Q: What surface does this minibinder cover on its target, a HEPN domain-containing protein?

The target sequence is: MRFSRVEAEYWFKQGVEDFRLAEKLLSDGRYNYSAFLTHQAAEKTLTTLIIEVLREIPPRIHNLLELGESLRKTGIDMAEVEDDLKYLNPHYLTSRYPDAANGIPTEVYSRRMAELCLQSAARVLAWAENLLEKK

The starting binder is: QSKIKKIARKLRKSLVKFTKKNPGLDVKDVVKVFRLLFAIRRSDDDEEARRLLRRAIRAFRRLIRKIRRRRRRQ

Modelled complex:
């Protein structure tokens, strides 16, 4: 895969590394941390697309739906990953902060929750990779 | 390269759709297939990319067989 912008390449590679760490954390039973990194993998993947495809400065936000809207406004079909982004979006805060989690994050996250996050992030990465290779 | 990239892209699209339609799949099995597909992008030569693609296809076929077995038990 070739990038026209080195900055986009770095964001994508770091997103892939976040995904790999999320997978390892899941296998280690660290579910809230795994979920957090799946959100980060998706965020960096959307950031990659904003830089590489839209040729824009990415906004400094963590809301996956807002990042996704930036892409949708330019005609990118987001339908395939919209539910995955909605699923991942809350985990930016919920995975780390007790008031957002309504409890202790390390205790309220389950293996199943982290598994679904990982699967959603995998779909987002695969979808983005297809978009990037079309160029 | 061009042929391998095109097949991998089709397989990624198919896997995304398949996993959305079959939410009861073991996530470890699903992620294994995605991981193999991501590894093709990192490969330096056609032989390695071809090996990874064959492994991904086999792993995806295993997912399909697991769904078929589950349906037969019901």
């Amino acid at each position: 895969m070739r990038f026209s912008r080195v900055e986009a390449e770095y964001w994508f590679k770091q997103g892939v590394e976040d995904f790999r760490l999320a997978e390892k954390l899941l296998s280690d039973g660290r579910y809230n941390y795994s979920a957090f990194l799946t959100h980060q993998a998706a965020e960096k993947t959307l950031t990659t697309l904003i830089i590489e495809v839209l040729r824009e400065i990415p906004p400094r936000i963590h809301n996956l739906l807002e990042l996704g809207e930036s892409l949708r406004k330019t005609g990118i079909d987001m339908a395939e990953v919209e539910d995955d982004l909605k699923y991942l979006n809350p985990h930016y805060l919920t995975s780390r902060y007790p008031d957002a989690a309504n409890g202790i994050p390390t205790e309220v996250y389950s293996r199943r929750m982290a598994e679904l996050c990982l699967q959603s992030a995998a779909r987002v990465l695969a979808w983005a990779e297809n978009l990037l290779e079309k160029k | 390269q061009s042929k391998i990239k095109k097949i991998a892209r089709k397989l990624r699209k198919s896997l995304v759709k398949f996993t959305k339609k079959n939410p009861g799949l073991d996530v470890k099995d699903v992620v294994k297939v995605f991981r193999l597909l991501f590894a093709i992008r990192r490969s330096d030569d056609d032989e390695e990319a071809r090996r990874l693609l064959r492994r991904a296809i086999r792993a995806f076929r295993r997912l399909i067989r697991k769904i078929r077995r589950r349906r037969r038990r019901q």

A: It covers a mostly helical face, where alanines and leucines lie among charged and polar side chains, many of them glutamates. The binder's first two helices rest against it. All structures and binding outcomes here are computed rather than measured.

Q: Does serine in place of the binder's Phe34 help or hurt?

A: Phe34, in helix 2, lies against the target's Ala122, Arg123 and Ala126. The mutation is predicted to hurt badly, so the starting design remains the current lead. No reliable bound arrangement emerges. Alanines leave room for a ring to settle against their helix, and serine is probably too small and polar to fill that space.

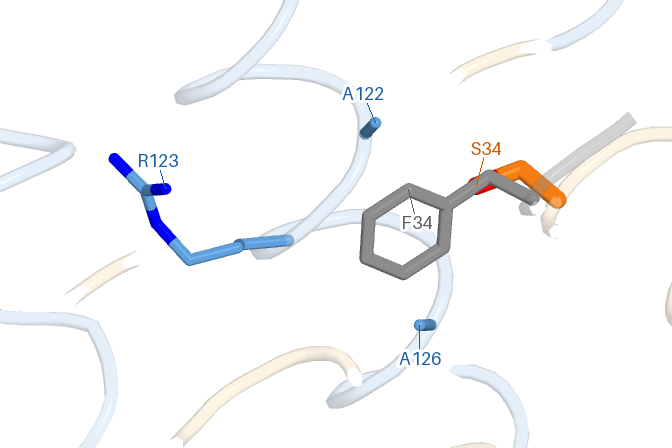
Serine (orange) in place of the binder's Phe34 (gray), with the target's Ala122, Arg123 and Ala126 in blue. The close-ups each come from a single predicted structure, whose polar contacts are dashed; a bond that most other predictions lack is treated as absent in the text.

Q: Does threonine in place of the binder's Val27 leave binding intact?

A: This helix 2 valine touches the target's Glu115 and Gln119. Predicted binding survives and improves, making this variant the current lead. Threonine keeps both contacts and adds a hydrogen bond to Gln119. The likely advantage is a valine-like shape with a hydroxyl suited to polar neighbours.

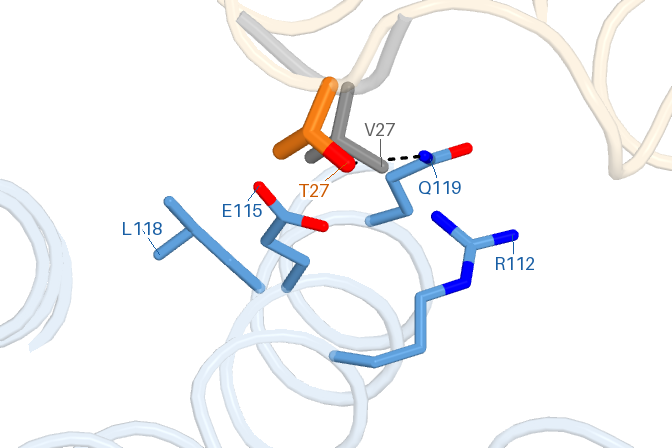
Threonine in place of the binder's Val27, with the target's Arg112, Glu115, Leu118 and Gln119.

Q: How is recognition of the target affected by aspartate in place of the binder's Gly24, together with alanine in place of Ser43?

A: Both sit in loops. Gly24 grazes the target's Arg112, and Ser43 has no lasting target contact. Modelled recognition improves, and both mutations join the current lead. Asp24 still only grazes Arg112, and Ala43 gains no partner. Charge attraction or altered loop flexibility might contribute, but the contacts don't explain the gain, and neither mutation can be credited alone.

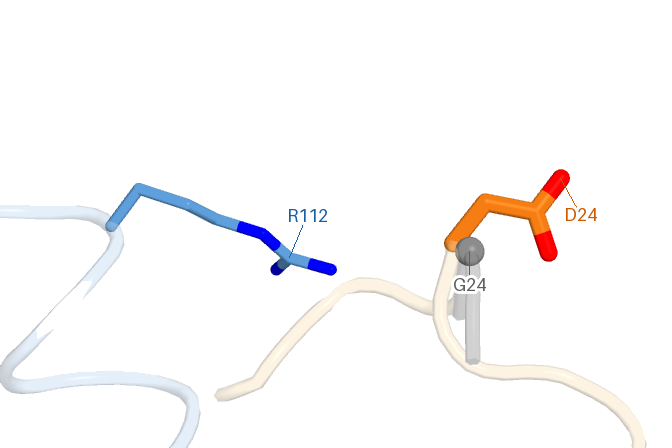
Aspartate in place of the binder's Gly24, with the target's Arg112.

Q: I need a binder at least as good as the current lead. Does alanine in place of its Glu47 clear that bar?

A: Glu47, in helix 3, makes no consistent contact with the target. The variant is predicted to match the current lead, and is not carried forward. Alanine doesn't engage the target either, which probably explains the tie.

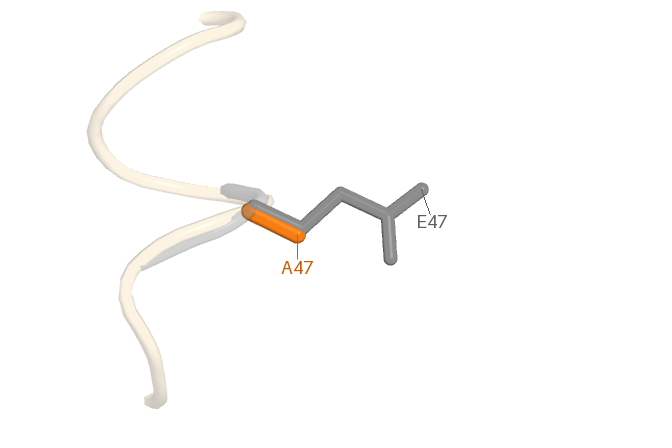
Alanine in place of the binder's Glu47, with no target residue near enough to show.

Q: With lysine in place of its Arg9, how well does the binder bind?

A: Arg9, in helix 1, forms a salt bridge with the target's Glu133, touches Asn130 and Lys134, and has a backbone hydrogen bond with Asn130. Expected binding is about as good as before, so Arg9 stays. Lysine keeps only the Asn130 interactions, while the binder's Lys5 comes against Glu133. That salt bridge seems dispensable here.

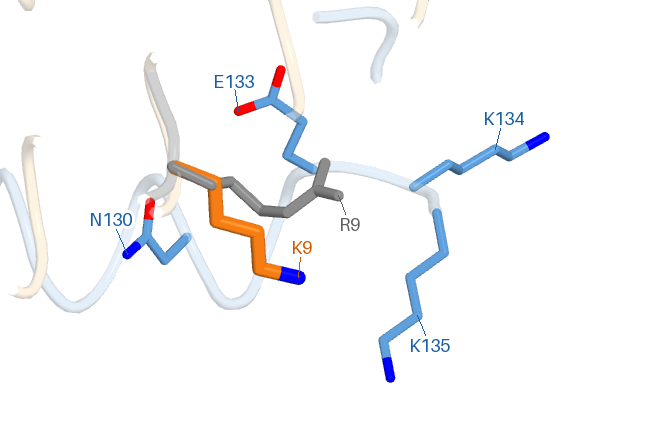
Lysine in place of the binder's Arg9, with the target's Asn130, Glu133 and Lys134.

Q: Is the variant with glutamine in place of the binder's Asp24 an improvement?

A: This loop aspartate only brushes the target's Arg112. The variant is on par in the predictions, and Asp24 stays. Glutamine brushes Arg112 just as lightly, suggesting that a negative charge isn't required here.

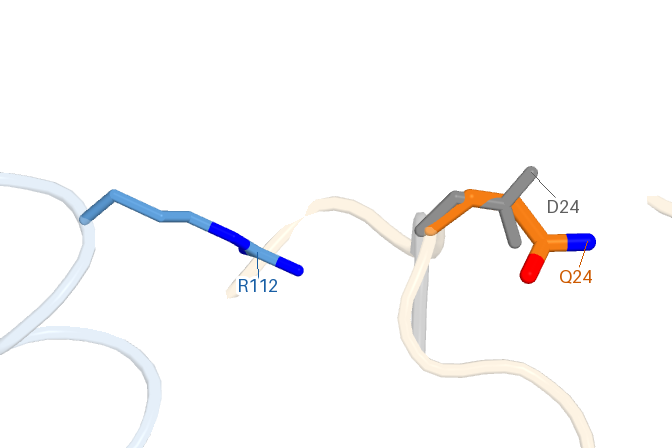
Glutamine in place of the binder's Asp24, with the target's Arg112.

Q: Does tryptophan in place of the binder's Phe34 help or hurt?

A: The phenylalanine covers the target's Ala122, Arg123 and Ala126. The mutation hurts predicted binding severely and is dropped. Tryptophan reaches the same residues, but the binder's Phe38 loses the target's Ala126, and the binder's Thr27 shifts its packing from Gln119 to Leu118. A new salt bridge from the binder's Arg41 to Glu133 doesn't compensate. The larger ring may disturb how helix 2 sits.

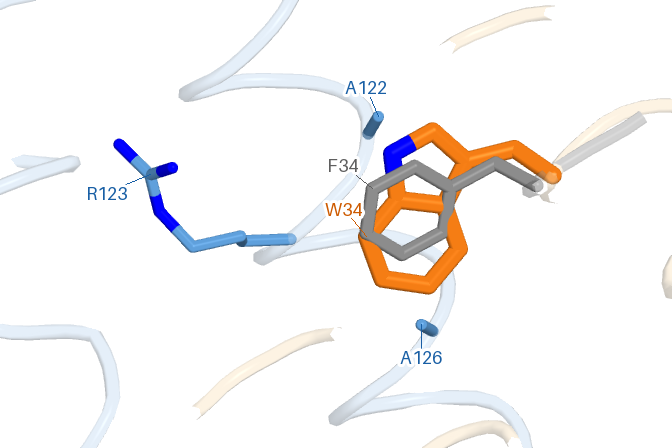
Tryptophan in place of the binder's Phe34, with the target's Ala122, Arg123 and Ala126.

Q: Do asparagine in place of the binder's Lys5 and glutamine in place of Val30 together leave binding intact?

A: Lys5, in helix 1, skims the target's Glu133, and Val30, in helix 2, rests on its Gln119. Computed binding is essentially untouched, and neither mutation is kept. Both contacts persist. The binder's Pro23 gains a backbone hydrogen bond with Gln119 and its Arg41 a salt bridge with Glu133, while its Thr27 stops packing against Gln119. These changes may offset one another.

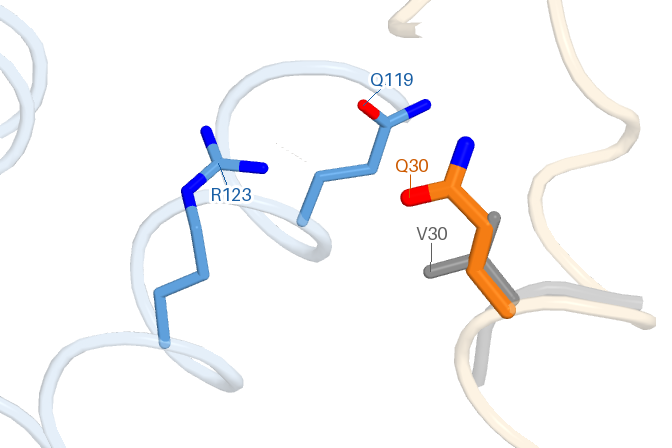
Glutamine in place of the binder's Val30, with the target's Gln119 and Arg123.

Q: What does arginine in place of the binder's Phe38 do to recognition?

A: Phe38, in helix 2, sits against the target's Leu125 and Ala126. Recognition is predicted to improve, and this becomes the current lead. Arginine trades those contacts for a salt bridge with the target's Glu129. The binder's Arg12 and Arg41 also gain bridges, to Glu80 and Glu133 respectively, though its Arg9 lets go of Asn130. Better charge matching with this acidic area probably outweighs the lost hydrophobic packing.

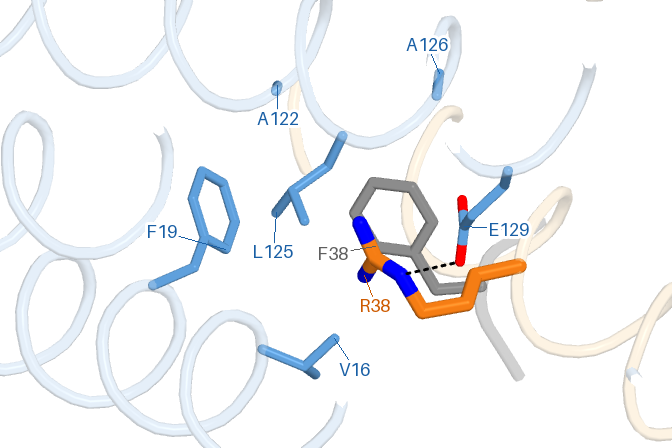
Arginine in place of the binder's Phe38, with target residues including Leu125, Ala126 and Glu129.

Q: Is a binder with lysine in place of Arg9 and phenylalanine in place of Arg12 at least as good as the current lead?

A: In helix 1, Arg9 pairs with the target's Glu133, while Arg12 pairs with Glu80 and touches Ala126 and Asn130. The variant falls short in the predictions and is set aside. Both salt bridges disappear, Lys9 sits near the target's like-charged Lys134, and Phe12 lies against Ala126 and Trp127. Poorer charge matching is a plausible cause, though this pair can't apportion the blame.

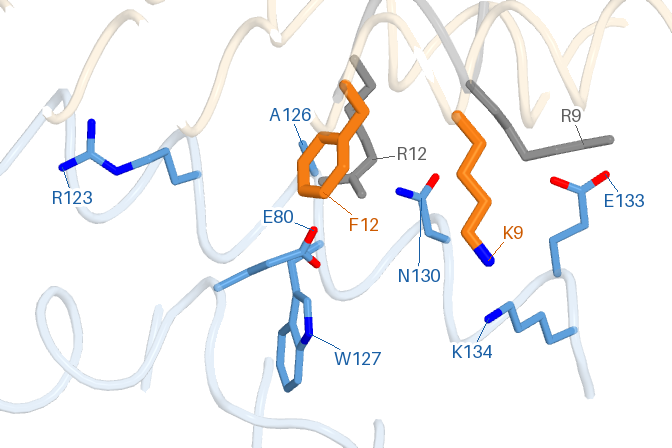
Lysine and phenylalanine in place of the binder's Arg9 and Arg12, with target residues including Glu80, Trp127, Glu133 and Lys134.

Q: With only phenylalanine in place of its Arg12, how well does the binder bind?

A: Arg12 again starts out bridged to the target's Glu80, beside Ala126 and Asn130. The variant is expected to bind far less well, so arginine stays. The ring touches the target's Ala126, Trp127 and Asn130, while Glu80 loses both the bridge and its contact with the binder's Val16. Those losses may matter, but they also occur in the double mutation, which suffers less.

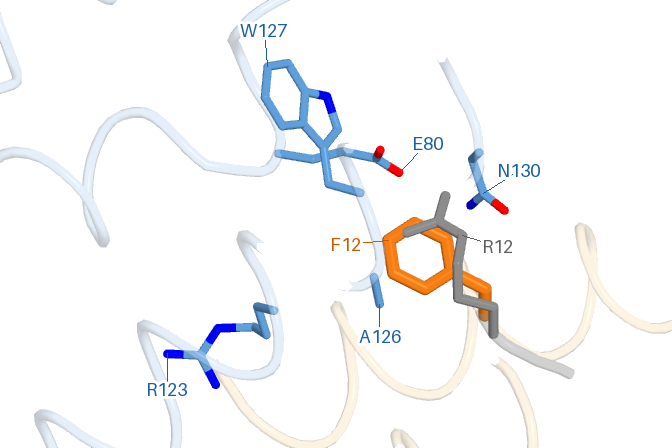
Phenylalanine in place of the binder's Arg12, with the target's Glu80, Ala126, Trp127 and Asn130.

Q: Is leucine in place of the binder's Arg41 an improvement over the current lead?

A: Arg41, in helix 2, touches the target's Glu129 and forms a salt bridge with Glu133. Predicted binding is on par, so the current lead stands. Leucine touches both glutamates and the target's Met1, with which it shares a backbone hydrogen bond. The binder's Arg9 regains Asn130, while its Arg12 loses the Glu80 bridge. New contacts may balance the lost charge pairs.

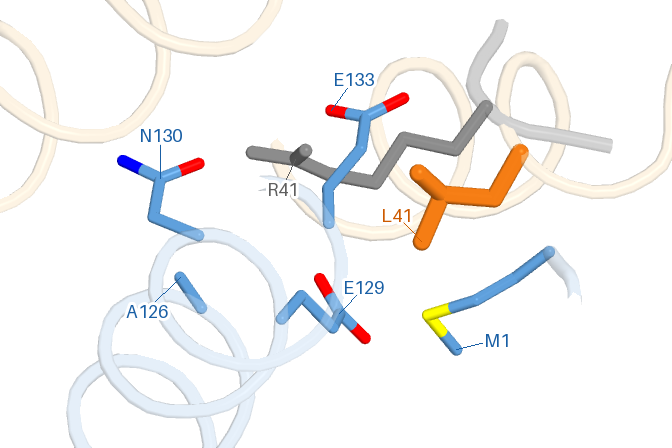
Leucine in place of the binder's Arg41, with the target's Met1, Glu129 and Glu133.

Q: Does histidine in place of the binder's Val30 help or hurt?

A: Val30 leans on the target's Gln119. The mutation greatly hurts modelled binding and is discarded. Histidine still touches Gln119, and the binder's Pro23 gains a backbone hydrogen bond with it, so the contacts don't explain the drop. Perhaps a rigid ring fits poorly where compact valine or flexible glutamine can settle.

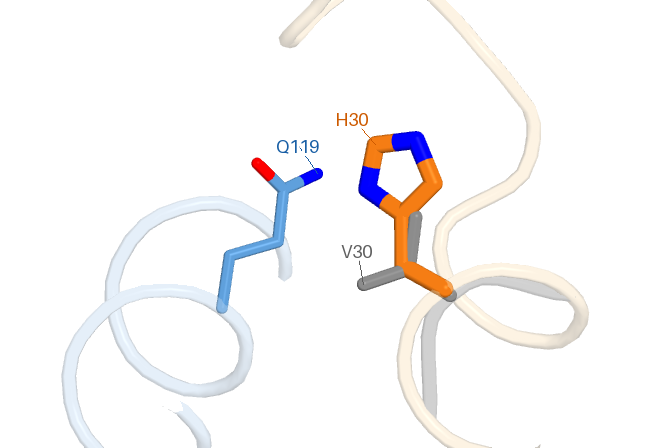
Histidine in place of the binder's Val30, with the target's Gln119.

Q: Does methionine in place of the binder's Gln1 leave binding intact?

A: Gln1, at the tip of the chain, has no stable target contact. Predicted binding is essentially untouched, and Gln1 stays. Methionine finds no partner either, the likely reason for the tie, although the binder's Thr27 loses its packing against the target's Gln119.

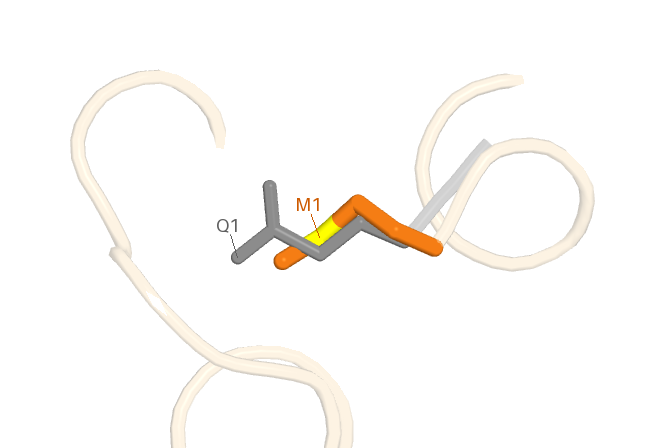
Methionine in place of the binder's Gln1, with no target residue near enough to show.

Q: How does recognition respond to threonine in place of the binder's Val16, plus leucine in place of Arg41?

A: Val16, in helix 1, touches the target's Glu80 and Arg123, while Arg41 meets Glu129 and pairs with Glu133. Computed recognition looks essentially the same, and neither mutation is kept. Threonine preserves valine's contacts, probably through its similar shape. Leucine rests on Glu133, and the binder's Arg42 gains a salt bridge with Glu129, possibly making up for the lost one.

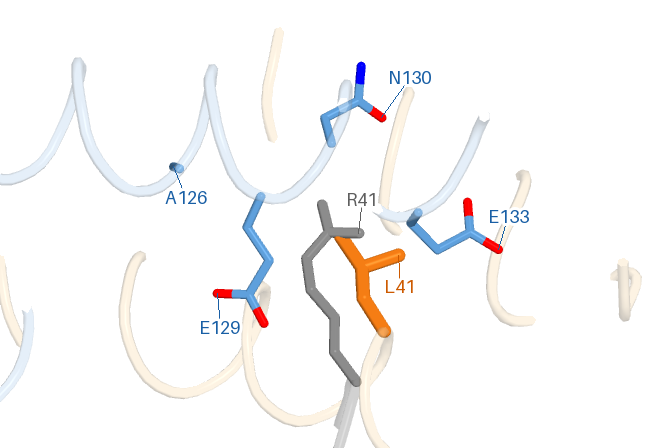
Leucine in place of the binder's Arg41, with the target's Ala126, Glu129, Asn130 and Glu133.

Q: Does a binder with methionine in place of Gln1 and phenylalanine in place of Arg12 clear the bar set by the current lead?

A: Gln1 has no regular partner, while Arg12 bridges to the target's Glu80 and touches Ala126 and Asn130. The variant is predicted to match the current lead, without replacing it. Phe12 touches the target's Glu80, Ala126 and Trp127, and the binder's Arg38 adds packing against Leu125 and Ala126. The methionine remains unengaged, so the contacts don't clearly explain why phenylalanine is tolerated here. Losing the Glu80 bridge seems not to be decisive by itself.

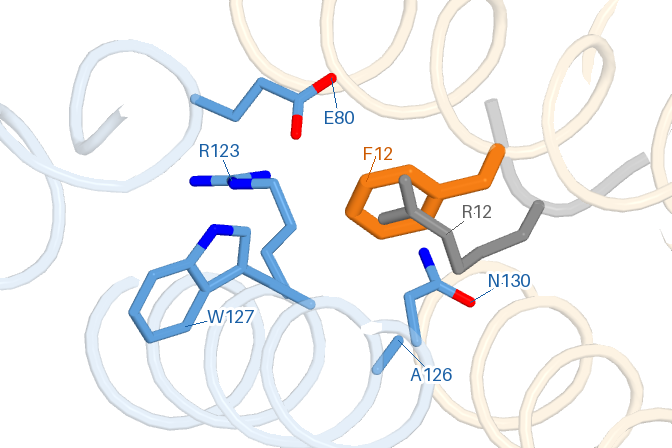
Phenylalanine in place of the binder's Arg12, with the target's Glu80, Ala126 and Trp127.

Q: With just threonine in place of its Val16, how well does the binder bind?

A: Val16 lies against the target's Glu80 and Arg123. Binding is expected to be about as good as before, and valine stays. Threonine keeps both contacts without adding a hydrogen bond, so its hydroxyl apparently offers little here.

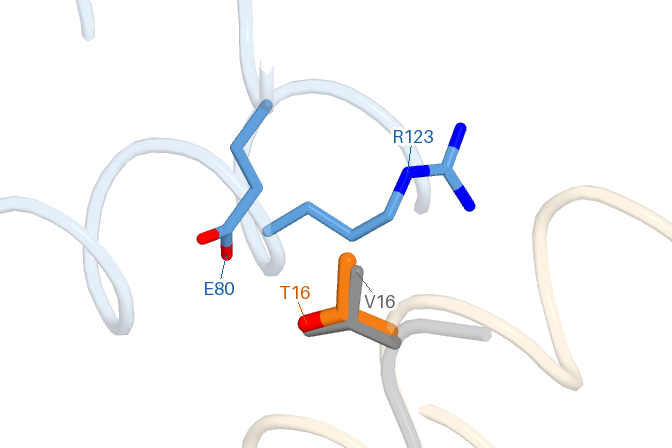
Threonine in place of the binder's Val16, with the target's Glu80 and Arg123.

Q: Which design comes out best overall?

A: The binder carrying Asp24, Thr27, Arg38 and Ala43 is predicted to bind far better than the start, and its interface is modelled with confidence.

Its sequence is: QSKIKKIARKLRKSLVKFTKKNPDLDTKDVVKVFRLLRAIRRADDDEEARRLLRRAIRAFRRLIRKIRRRRRRQ

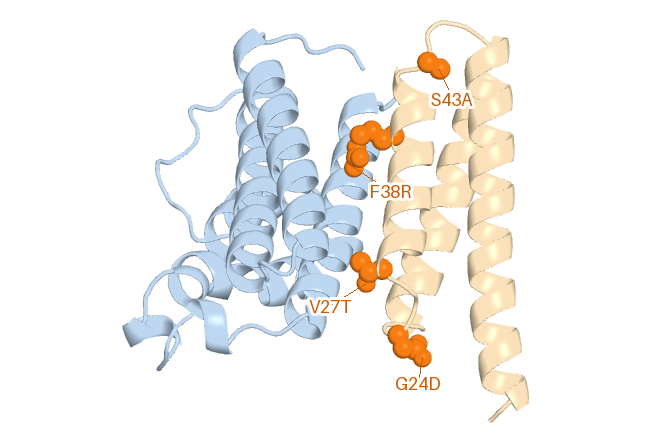
The final complex, with the target pale blue, the binder pale orange and side chains that differ from the start as orange spheres.

Q: What does this target want from a binder?

A: The predictions favor phenylalanine at binder position 34, over the target's Ala122, Arg123 and Ala126, with polar partners around it. They prefer threonine at 27, hydrogen bonding to the target's Gln119, and arginine at 38, pairing with its Glu129. Binder arginines 9, 12, 35 and 41 meet the target's Glu133, Glu80, Glu23 and Glu133 respectively, though lysine at 9 or leucine at 41 can be tolerated. A small branched side chain suits binder position 16, and valine suits 30.

The predictions argue against both serine and tryptophan at 34, and against histidine at 30. Phenylalanine at 12 is risky, ranging from neutral to very harmful depending on the accompanying mutation, so arginine is the safer choice there.